# Reshaping a nanobody against a SpoVG family protein

The target is a SpoVG family protein from Clostridia: MRVTKVDVTIPSSGYYLGYVSLVLDNAYTLNGVRITRRADGGLQVLYPHLAEREGKRRQIFAFKPMNPIAHKRIEQAVLSAYKEELRKAGSTSGF

The starting nanobody, numbered sequentially along its chain: QVQLVESGGGSVQAGGSLRLSCAASGYTFNFLFMAWFRQAPGKGDERVAVISVLLGVANYADSVKGRFTISQDNAKNTVYLQMNSLKPEDTALYYCASGRSARSRGSFVNWGQGTQVTVSS

Folding the sequences together gives this model.
């Protein structure tokens, strides 16, 4: 399974630092991937959840990698695209 | 929700140095860029320097490249502007801003009140 496209949106406000959509094998779109900041200041990739019953804290993932290789592949693609979007967002000349 | 407070301004002779500080407080988790702007009398704002908080990558206006350095201390939620080889044309109100993007002035949503820098010849 290959990540064939990554689309990143940096929101202007709110808890999440990024919203991400992926295309897998040029065939499937994965939406609802998000980026947050960990307590150590690094970045974390969050996978989409299905709605849970009201009042429950646990959530069921709509999609998540099942092994370390799949996890690393998606995480590397997402974070690489996110960091590139940050570089673009910071490179605009002054006002 | 986020407050920015500048300090370190003052008067200095041309060729001198100053270091400005911008201390952030409140919900600092929410922004990705910190920037220094300046405004001289009768002129519009100029973005002097910007840093990506996550990448540590800095960008500078051409007018200050090689003389000014932006840096950060994440433990104190503070960014600095080291200003060396100051010129009279650097005289301005210097203020910091924070935001989720640095693409335009409107991308900065938190603003400090500013600290005056005066460079005499």
């Amino acid at each position: 399974m290959r990540v064939t496209k990554v689309d990143v949106t940096i929101p202007s406000s709110g808890y999440y630092l990024g919203y991400v959509s992926l295309v897998l094998d040029n065939a499937y779109t994965l939406n609802g991937v998000r980026i947050t900041r960990r307590a150590d200041g690094g970045l974390q990739v969050l996978y989409p959840h299905l709605a849970e019953r009201e009042g429950k804290r646990r959530q069921i993932f709509a999609f998540k990698p099942m092994n370390p290789i799949a996890h690393k592949r998606i995480e590397q693609a997402v974070l690489s695209a996110y960091k590139e979007e940050l570089r673009k967002a910071g490179s605009t000349s002054g006002f | 929700q986020v407050q920015l407070v500048e300090s370190g301004g003052g008067s200095v002779q041309a060729g001198g140095s100053l270091r400005l500080s911008c201390a952030a407080s409140g919900y600092t988790f929410n922004f990705l860029f910190m920037a220094w702007f300046r405004q001289a009398p009768g002129k519009g704002d100029e973005r002097v320097a910007v840093i990506s908080v996550l990448l540590g990558v800095a960008n500078y206006a051409d007018s200050v490249k090689g003389r000014f350095t932006i840096s950060q201390d994440n433990a104190k939620n503070t960014v600095y502007l080291q200003m060396n080889s100051l010129k009279p044309e650097d005289t301005a109100l210097y203020y910091c801003a924070s935001g989720r993007s640095a693409r335009s002035r409107g991308s900065f949503v938190n603003w400090g009140q500013g600290t005056q820098v005066t460079v005499s010849s």

All structures here are computational predictions, and every outcome is calculated from the modelled interface rather than measured.

## CDR1, from the target's Gly14 to Arg37

With lysine in place of the binder's Asn30, predicted affinity is lower than that of the starting design, our current lead. Asn30, in CDR1, only grazes the target's Gly14, and the variant has no reliably modelled binding position. So faint a contact explains little, though a long, charged side chain may be hard to accommodate here.

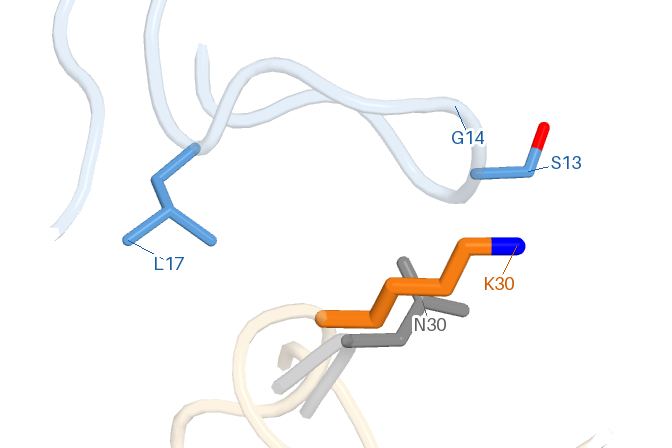
Lysine in place of Asn30 near the target's Ser13, Gly14 and Leu17, with the old side chain gray, the new one orange and target residues blue. These views use one predicted model apiece and draw its polar contacts as dashes; the discussion ignores those that don't recur across predictions.

For tyrosine in place of Asn30, with glutamine in place of both Arg100 and Arg105 in CDR3, the prediction is a loss. The resulting complex is uncertain. In the lead, Arg100 hydrogen-bonds to the backbone of the target's Pro11, Gly14 and Tyr16 and lies against Ser12 and Ser13, while Arg105 rests on the target's Phe95. Shorter, neutral glutamine probably cannot reproduce Arg100's network, but any of the three substitutions could contribute.

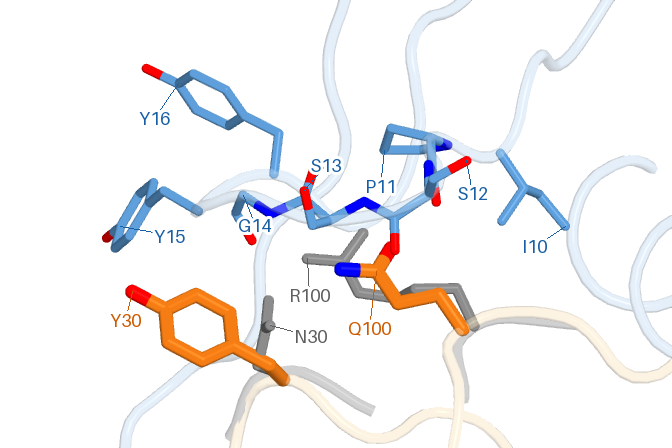
Glutamine in place of Arg100 and tyrosine in place of Asn30, with the target's Ile10 through Tyr16.

Threonine in place of Phe29 and arginine in place of Leu32 together cost predicted affinity. Phe29 had leaned on the target's Arg37, and Leu32 on its Leu17 and Leu86. The variant cannot be placed with confidence. Pushing a charge between two leucines is a plausible cause, although the threonine's share is unknown.

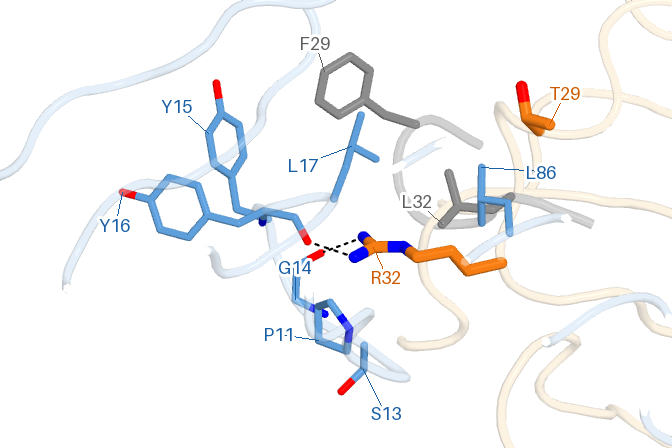
Arginine in place of Leu32 and threonine in place of Phe29, with target residues including Tyr15, Leu17 and Leu86.

A variant with aspartate in place of Phe31 and tryptophan in place of Arg105 is expected to come out behind the lead. Phe31 only brushes the target's Arg37, and Arg105 contacts its Phe95. Aspartate beside arginine and tryptophan beside phenylalanine both sound like good pairings, yet no dependable binding arrangement emerges, and the contacts do not say why.

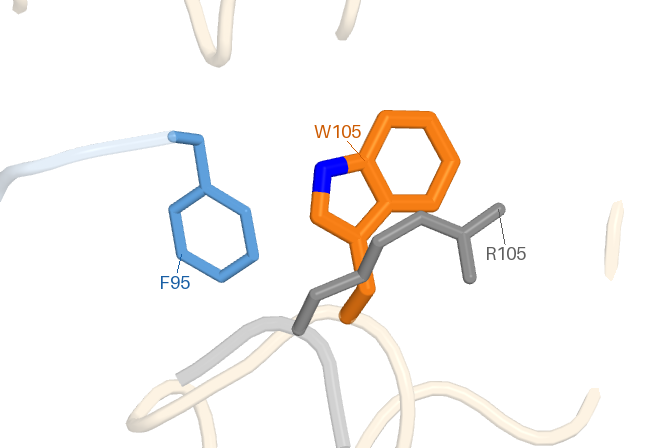
Tryptophan in place of Arg105, with the target's Phe95.

Isoleucine in place of Phe29 is predicted to be about indistinguishable from the lead. It sits against the target's Arg37 just as the ring did, which suggests that this contact does not require an aromatic side chain. The lead keeps its phenylalanine.

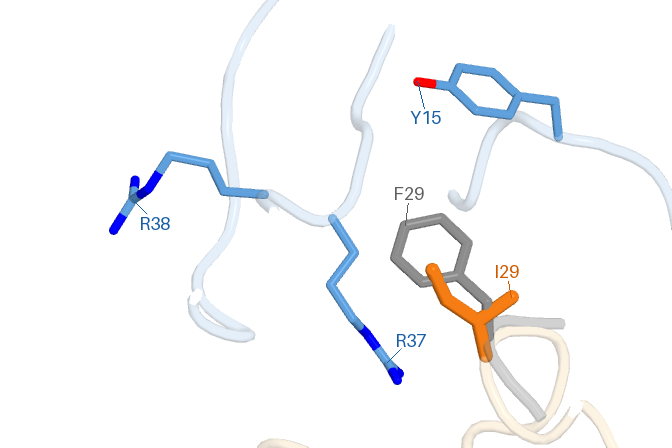
Isoleucine in place of Phe29, with the target's Tyr15, Arg37 and Arg38.

With isoleucine in place of Phe31 and arginine in place of Gly106, modelled affinity is higher, and both substitutions enter the lead. Where Phe31 grazed the target's Arg37, Ile31 hydrogen-bonds to it through its backbone, as Phe29 now does too. The binder's Asn59 gains contact with the target's Thr92, and Arg100 adds a bond to the backbone of the target's Ser13, while Leu32 leaves the target's Leu17.

A smaller residue at 31 may let CDR1 settle differently. Position 106 has no steady target contact before or after, but an indirect effect from it remains possible.

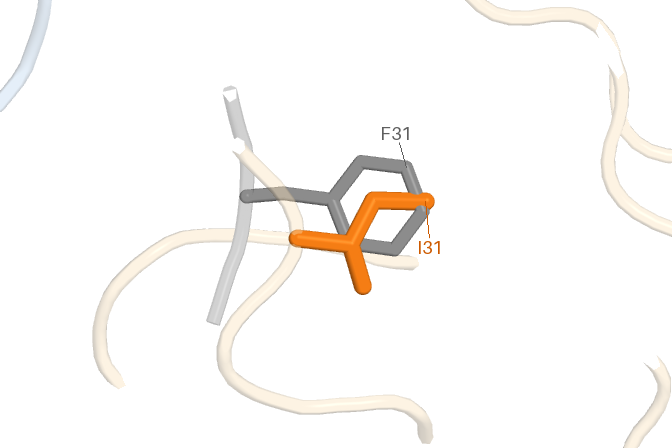
Isoleucine in place of Phe31, with no target residue near enough to be drawn.

## CDR3 and CDR1 around the target's Ala89 and Arg37

The prediction for leucine in place of both Ser101 and Ser104, plus isoleucine in place of Arg103, is a large loss. Arg103 had formed a salt bridge with the target's Glu85, besides lying against Ala89 and sharing a backbone hydrogen bond with it. The serines only skimmed the target's Ala89 and Phe95, respectively. The variant finds no convincing fit, perhaps because three greasy side chains disrupt a polar stretch of CDR3.

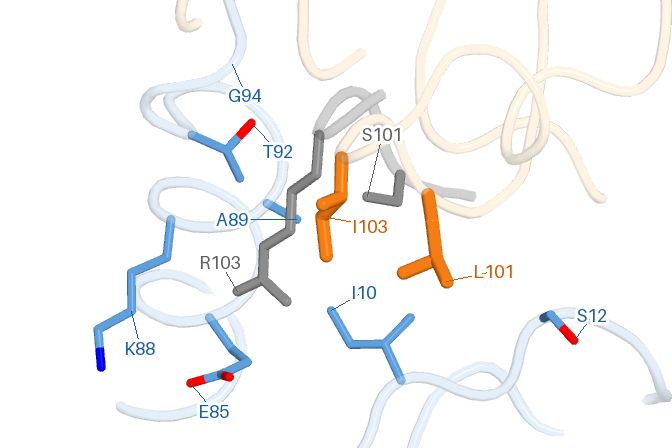
Isoleucine in place of Arg103 and leucine in place of Ser101, with target residues including Glu85, Lys88 and Ala89.

As a result of aspartate in place of Phe29, computed affinity drops. The backbone bond to the target's Arg37 survives, but the packing against it goes, as does the bond from the binder's Arg100 to the target's Ser13. No salt bridge forms despite the opposite charges, so in this setting the short acid seems to give up surface contact for no return.

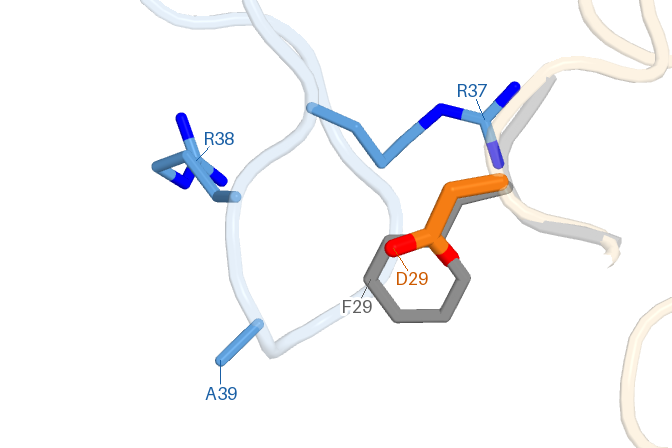
Aspartate in place of Phe29, with the target's Arg37, Arg38 and Ala39.

Phenylalanine in place of Leu32, combined with aspartate in place of Arg103, should finish far behind the lead. The modelled complex is unreliable. A rigid ring may crowd the spot where Leu32 met the target's Leu86, and aspartate puts a negative charge where Arg103 paired with the target's Glu85. Either could be responsible.

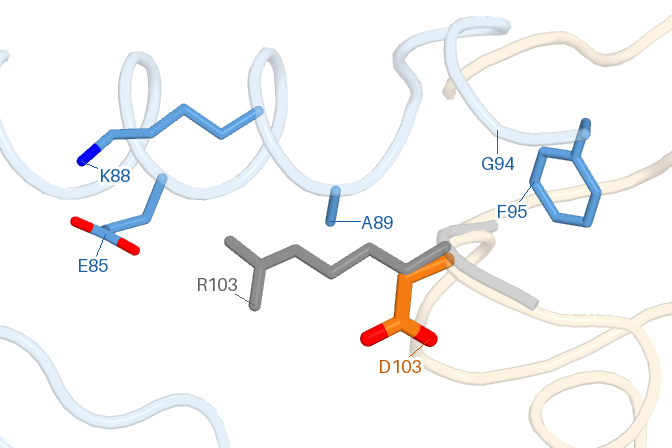
Aspartate in place of Arg103, with target residues including Glu85, Lys88 and Ala89.

Lysine in place of Arg103 comes out roughly level in predicted binding, so the lead stands. Lysine keeps the backbone bond and packing with the target's Ala89 but loses the salt bridge to Glu85, and the binder's Asn59 slips off the target's Thr92. The salt bridge therefore looks dispensable, at least while a long, positive side chain remains.

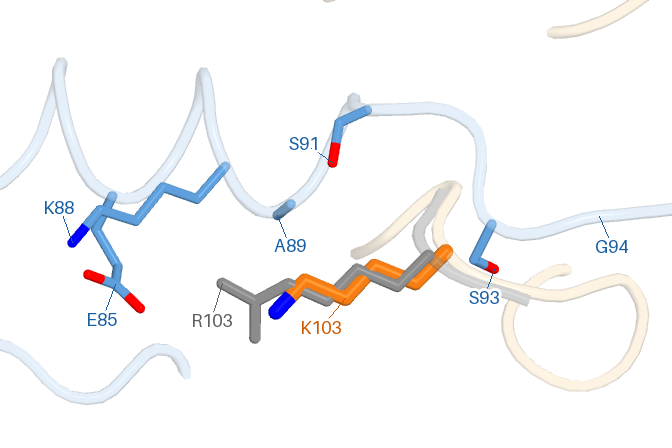
Lysine in place of Arg103, with target residues including Glu85, Lys88 and Ala89.

## The target's Leu86 and the tail beyond it

With glutamate in place of Leu32, phenylalanine in place of Leu55 and aspartate in place of Asn59, predicted affinity is much lower. In the lead, both leucines touch the target's Leu86, with Leu55 also reaching Lys83 and Arg87, while Asn59 meets the target's Thr92. The variant has no trustworthy placement. An acid against Leu86 is a likely liability, though the simultaneous CDR2 changes prevent a firm verdict.

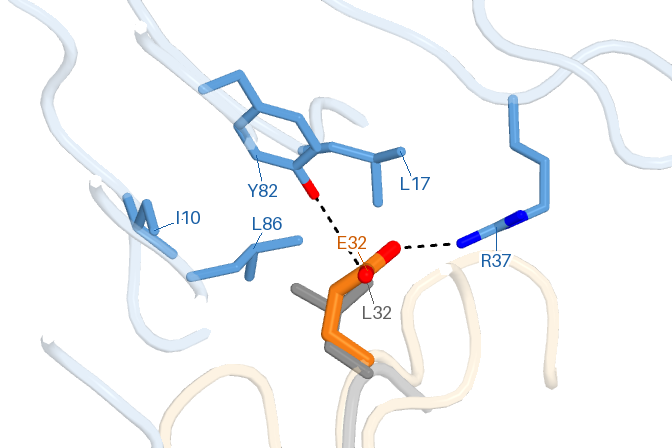
Glutamate in place of Leu32, with target residues including Leu17, Tyr82 and Leu86.

For proline in place of Ile31 and threonine in place of Ser101, the computed result is essentially no change, and neither is kept. Thr101 nestles against the target's Ile10 and Ala89, where serine hardly reached Ala89. Meanwhile, binder residues 29 and 31 both let go of the target's Arg37, and Arg100 loses its bond to the target's Ser13. Proline has no backbone NH to donate and restricts loop shape, so a cost in CDR1 may be cancelling a benefit in CDR3.

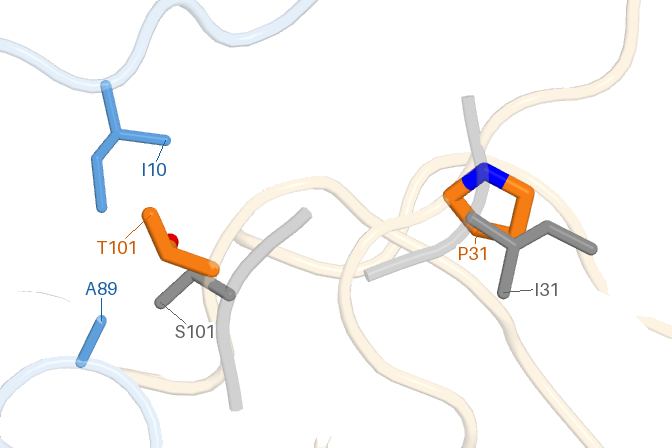
Threonine in place of Ser101 and proline in place of Ile31, with the target's Ile10 and Ala89.

Tryptophan in place of Arg105, this time alone, lowers predicted affinity. Arginine touches the target's Phe95 only lightly in this lead, and tryptophan makes no lasting contact at all. The binder's Leu32 regains the target's Leu17, but the hydrogen bonds from Phe29 to the target's Arg37 and from Arg100 to its Ser13 disappear. The bulky ring may be shifting the binder without finding a partner of its own.

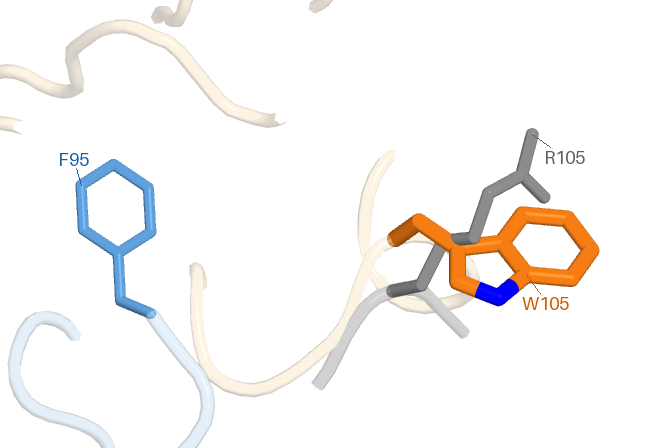
Tryptophan in place of Arg105, with the target's Phe95.

## CDR2 and the loop around the target's Ser13

A variant with aspartate in place of Phe29, isoleucine in place of Leu54 and threonine in place of Val57 is expected to come out ahead, and all three pass into the current lead. Ile54 touches the same target residues as leucine did: Arg37, Leu43 and Leu86. Position 57 stays without steady contact. Asp29 lies against the target's Arg37 without the earlier backbone bond, and Arg103 gains a hydrogen bond to the backbone of the target's Lys88.

Since Asp29 alone was unfavorable, the gain presumably comes from the CDR2 substitutions or from the combination. The contacts do not settle which.

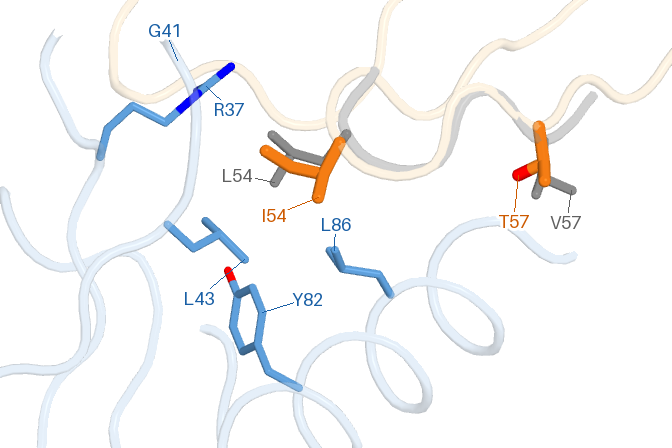
Isoleucine in place of Leu54 and threonine in place of Val57, with target residues including Arg37, Leu43 and Leu86.

Tyrosine in place of Ile54, aspartate in place of Arg100 and lysine in place of Ser101 give a variant predicted to bind far more loosely, with no well-defined complex. Aspartate cannot supply the hydrogen-bond donors that Arg100 offers the backbone of the target's Pro11, Ser13, Gly14 and Tyr16. Tyrosine may be too large beside the target's Leu43 and Leu86, and lysine replaces a serine that now bonds to the backbone of the target's Ala89. Their separate costs are unknown.

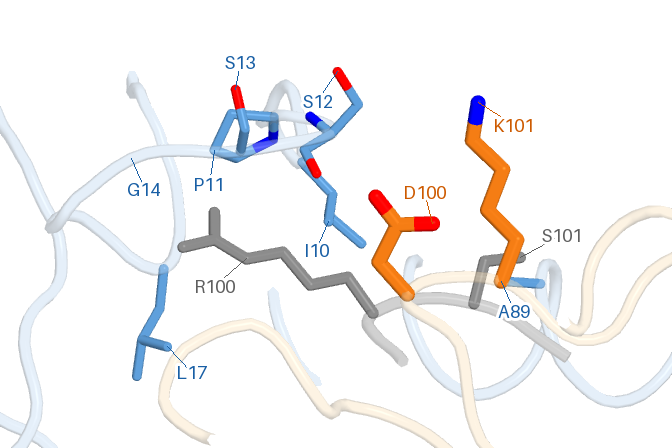
Aspartate in place of Arg100 and lysine in place of Ser101, with the target's Ile10 through Gly14, Leu17 and Ala89.

With isoleucine in place of Val109, modelled affinity is about the same, and valine stays. Neither side chain at this CDR3 position holds a contact with the target, so an extra methylene probably has little to act on.

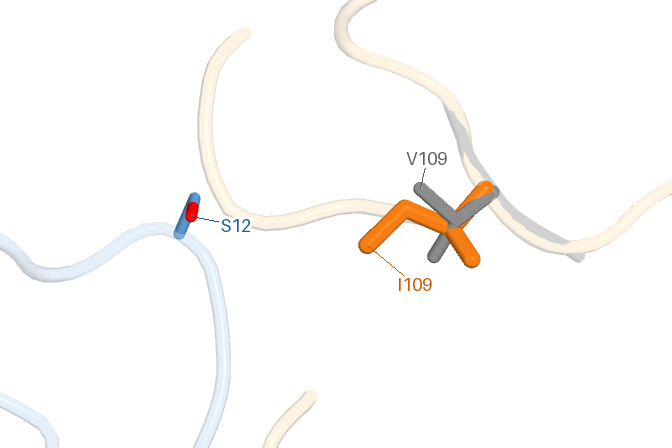
Isoleucine in place of Val109, with the target's Ser12.

For serine in place of Asn30, the prediction is a gain, and the substitution is carried forward. Both residues merely graze the target's Leu17, and the binder's Ile54 loses its contact with the target's Arg37, so the contacts do not explain the improvement. Given the earlier results with lysine and, among other changes, tyrosine, a small side chain may simply suit this part of CDR1.

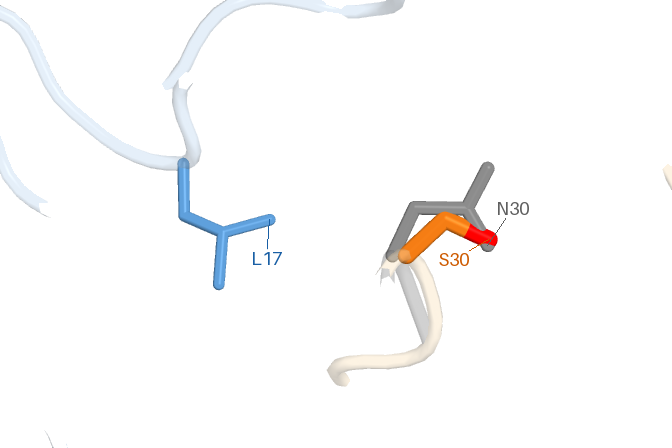
Serine in place of Asn30, with the target's Leu17.

## The interface as a whole

That variant is the best overall, with a confidently modelled interface and predicted binding far better than at the start. It carries Asp29, Ser30, Ile31, Ile54, Thr57 and Arg106.

Its sequence is: QVQLVESGGGSVQAGGSLRLSCAASGYTDSILFMAWFRQAPGKGDERVAVISVILGTANYADSVKGRFTISQDNAKNTVYLQMNSLKPEDTALYYCASGRSARSRRSFVNWGQGTQVTVSS

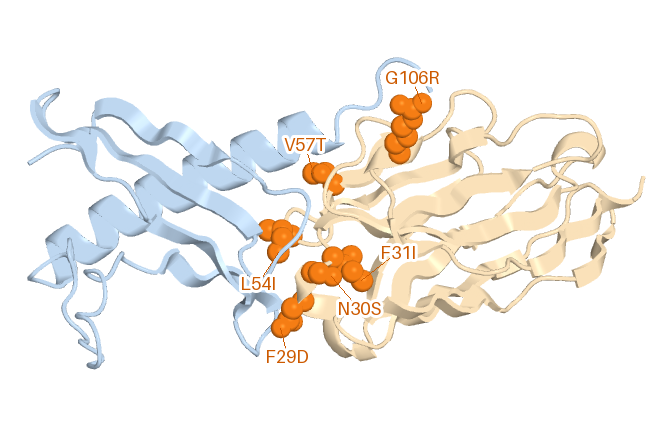
The whole final complex, with the target pale blue, the binder pale orange and side chains that differ from the start as orange spheres.

The predictions favor a hydrophobic cluster around the target's Leu86, supplied by the binder's Leu32, Phe33, Ile54 and Leu55. Medium-sized aliphatic side chains suit 32, 54 and 55. Charges at 32 and rings at any of the three appeared only in losing combinations.

In CDR3, they favor keeping Arg100, whose long side chain bonds to the target's backbone between Pro11 and Tyr16. The binder's Ser101, Ala102 and Arg103 all hydrogen-bond to the backbone of the target's Ala89. Position 101 appears to suit a small hydroxyl side chain, and 103 a long, positive one, even without a salt bridge. The binder's Asn59 and framework Arg47 hold the target's tail, between Gly90 and Phe95.

In CDR1, the models prefer a small residue at 30 and, with Arg106 present, isoleucine at 31, whose backbone bonds to the target's Arg37. Position 29 accepts several side chains that can lie against Arg37, though aspartate depends on its context. The predictions argue against lysine at 30, tryptophan at 105, and combinations that put an acid at 100 or 103 or turn the polar stretch of CDR3 greasy.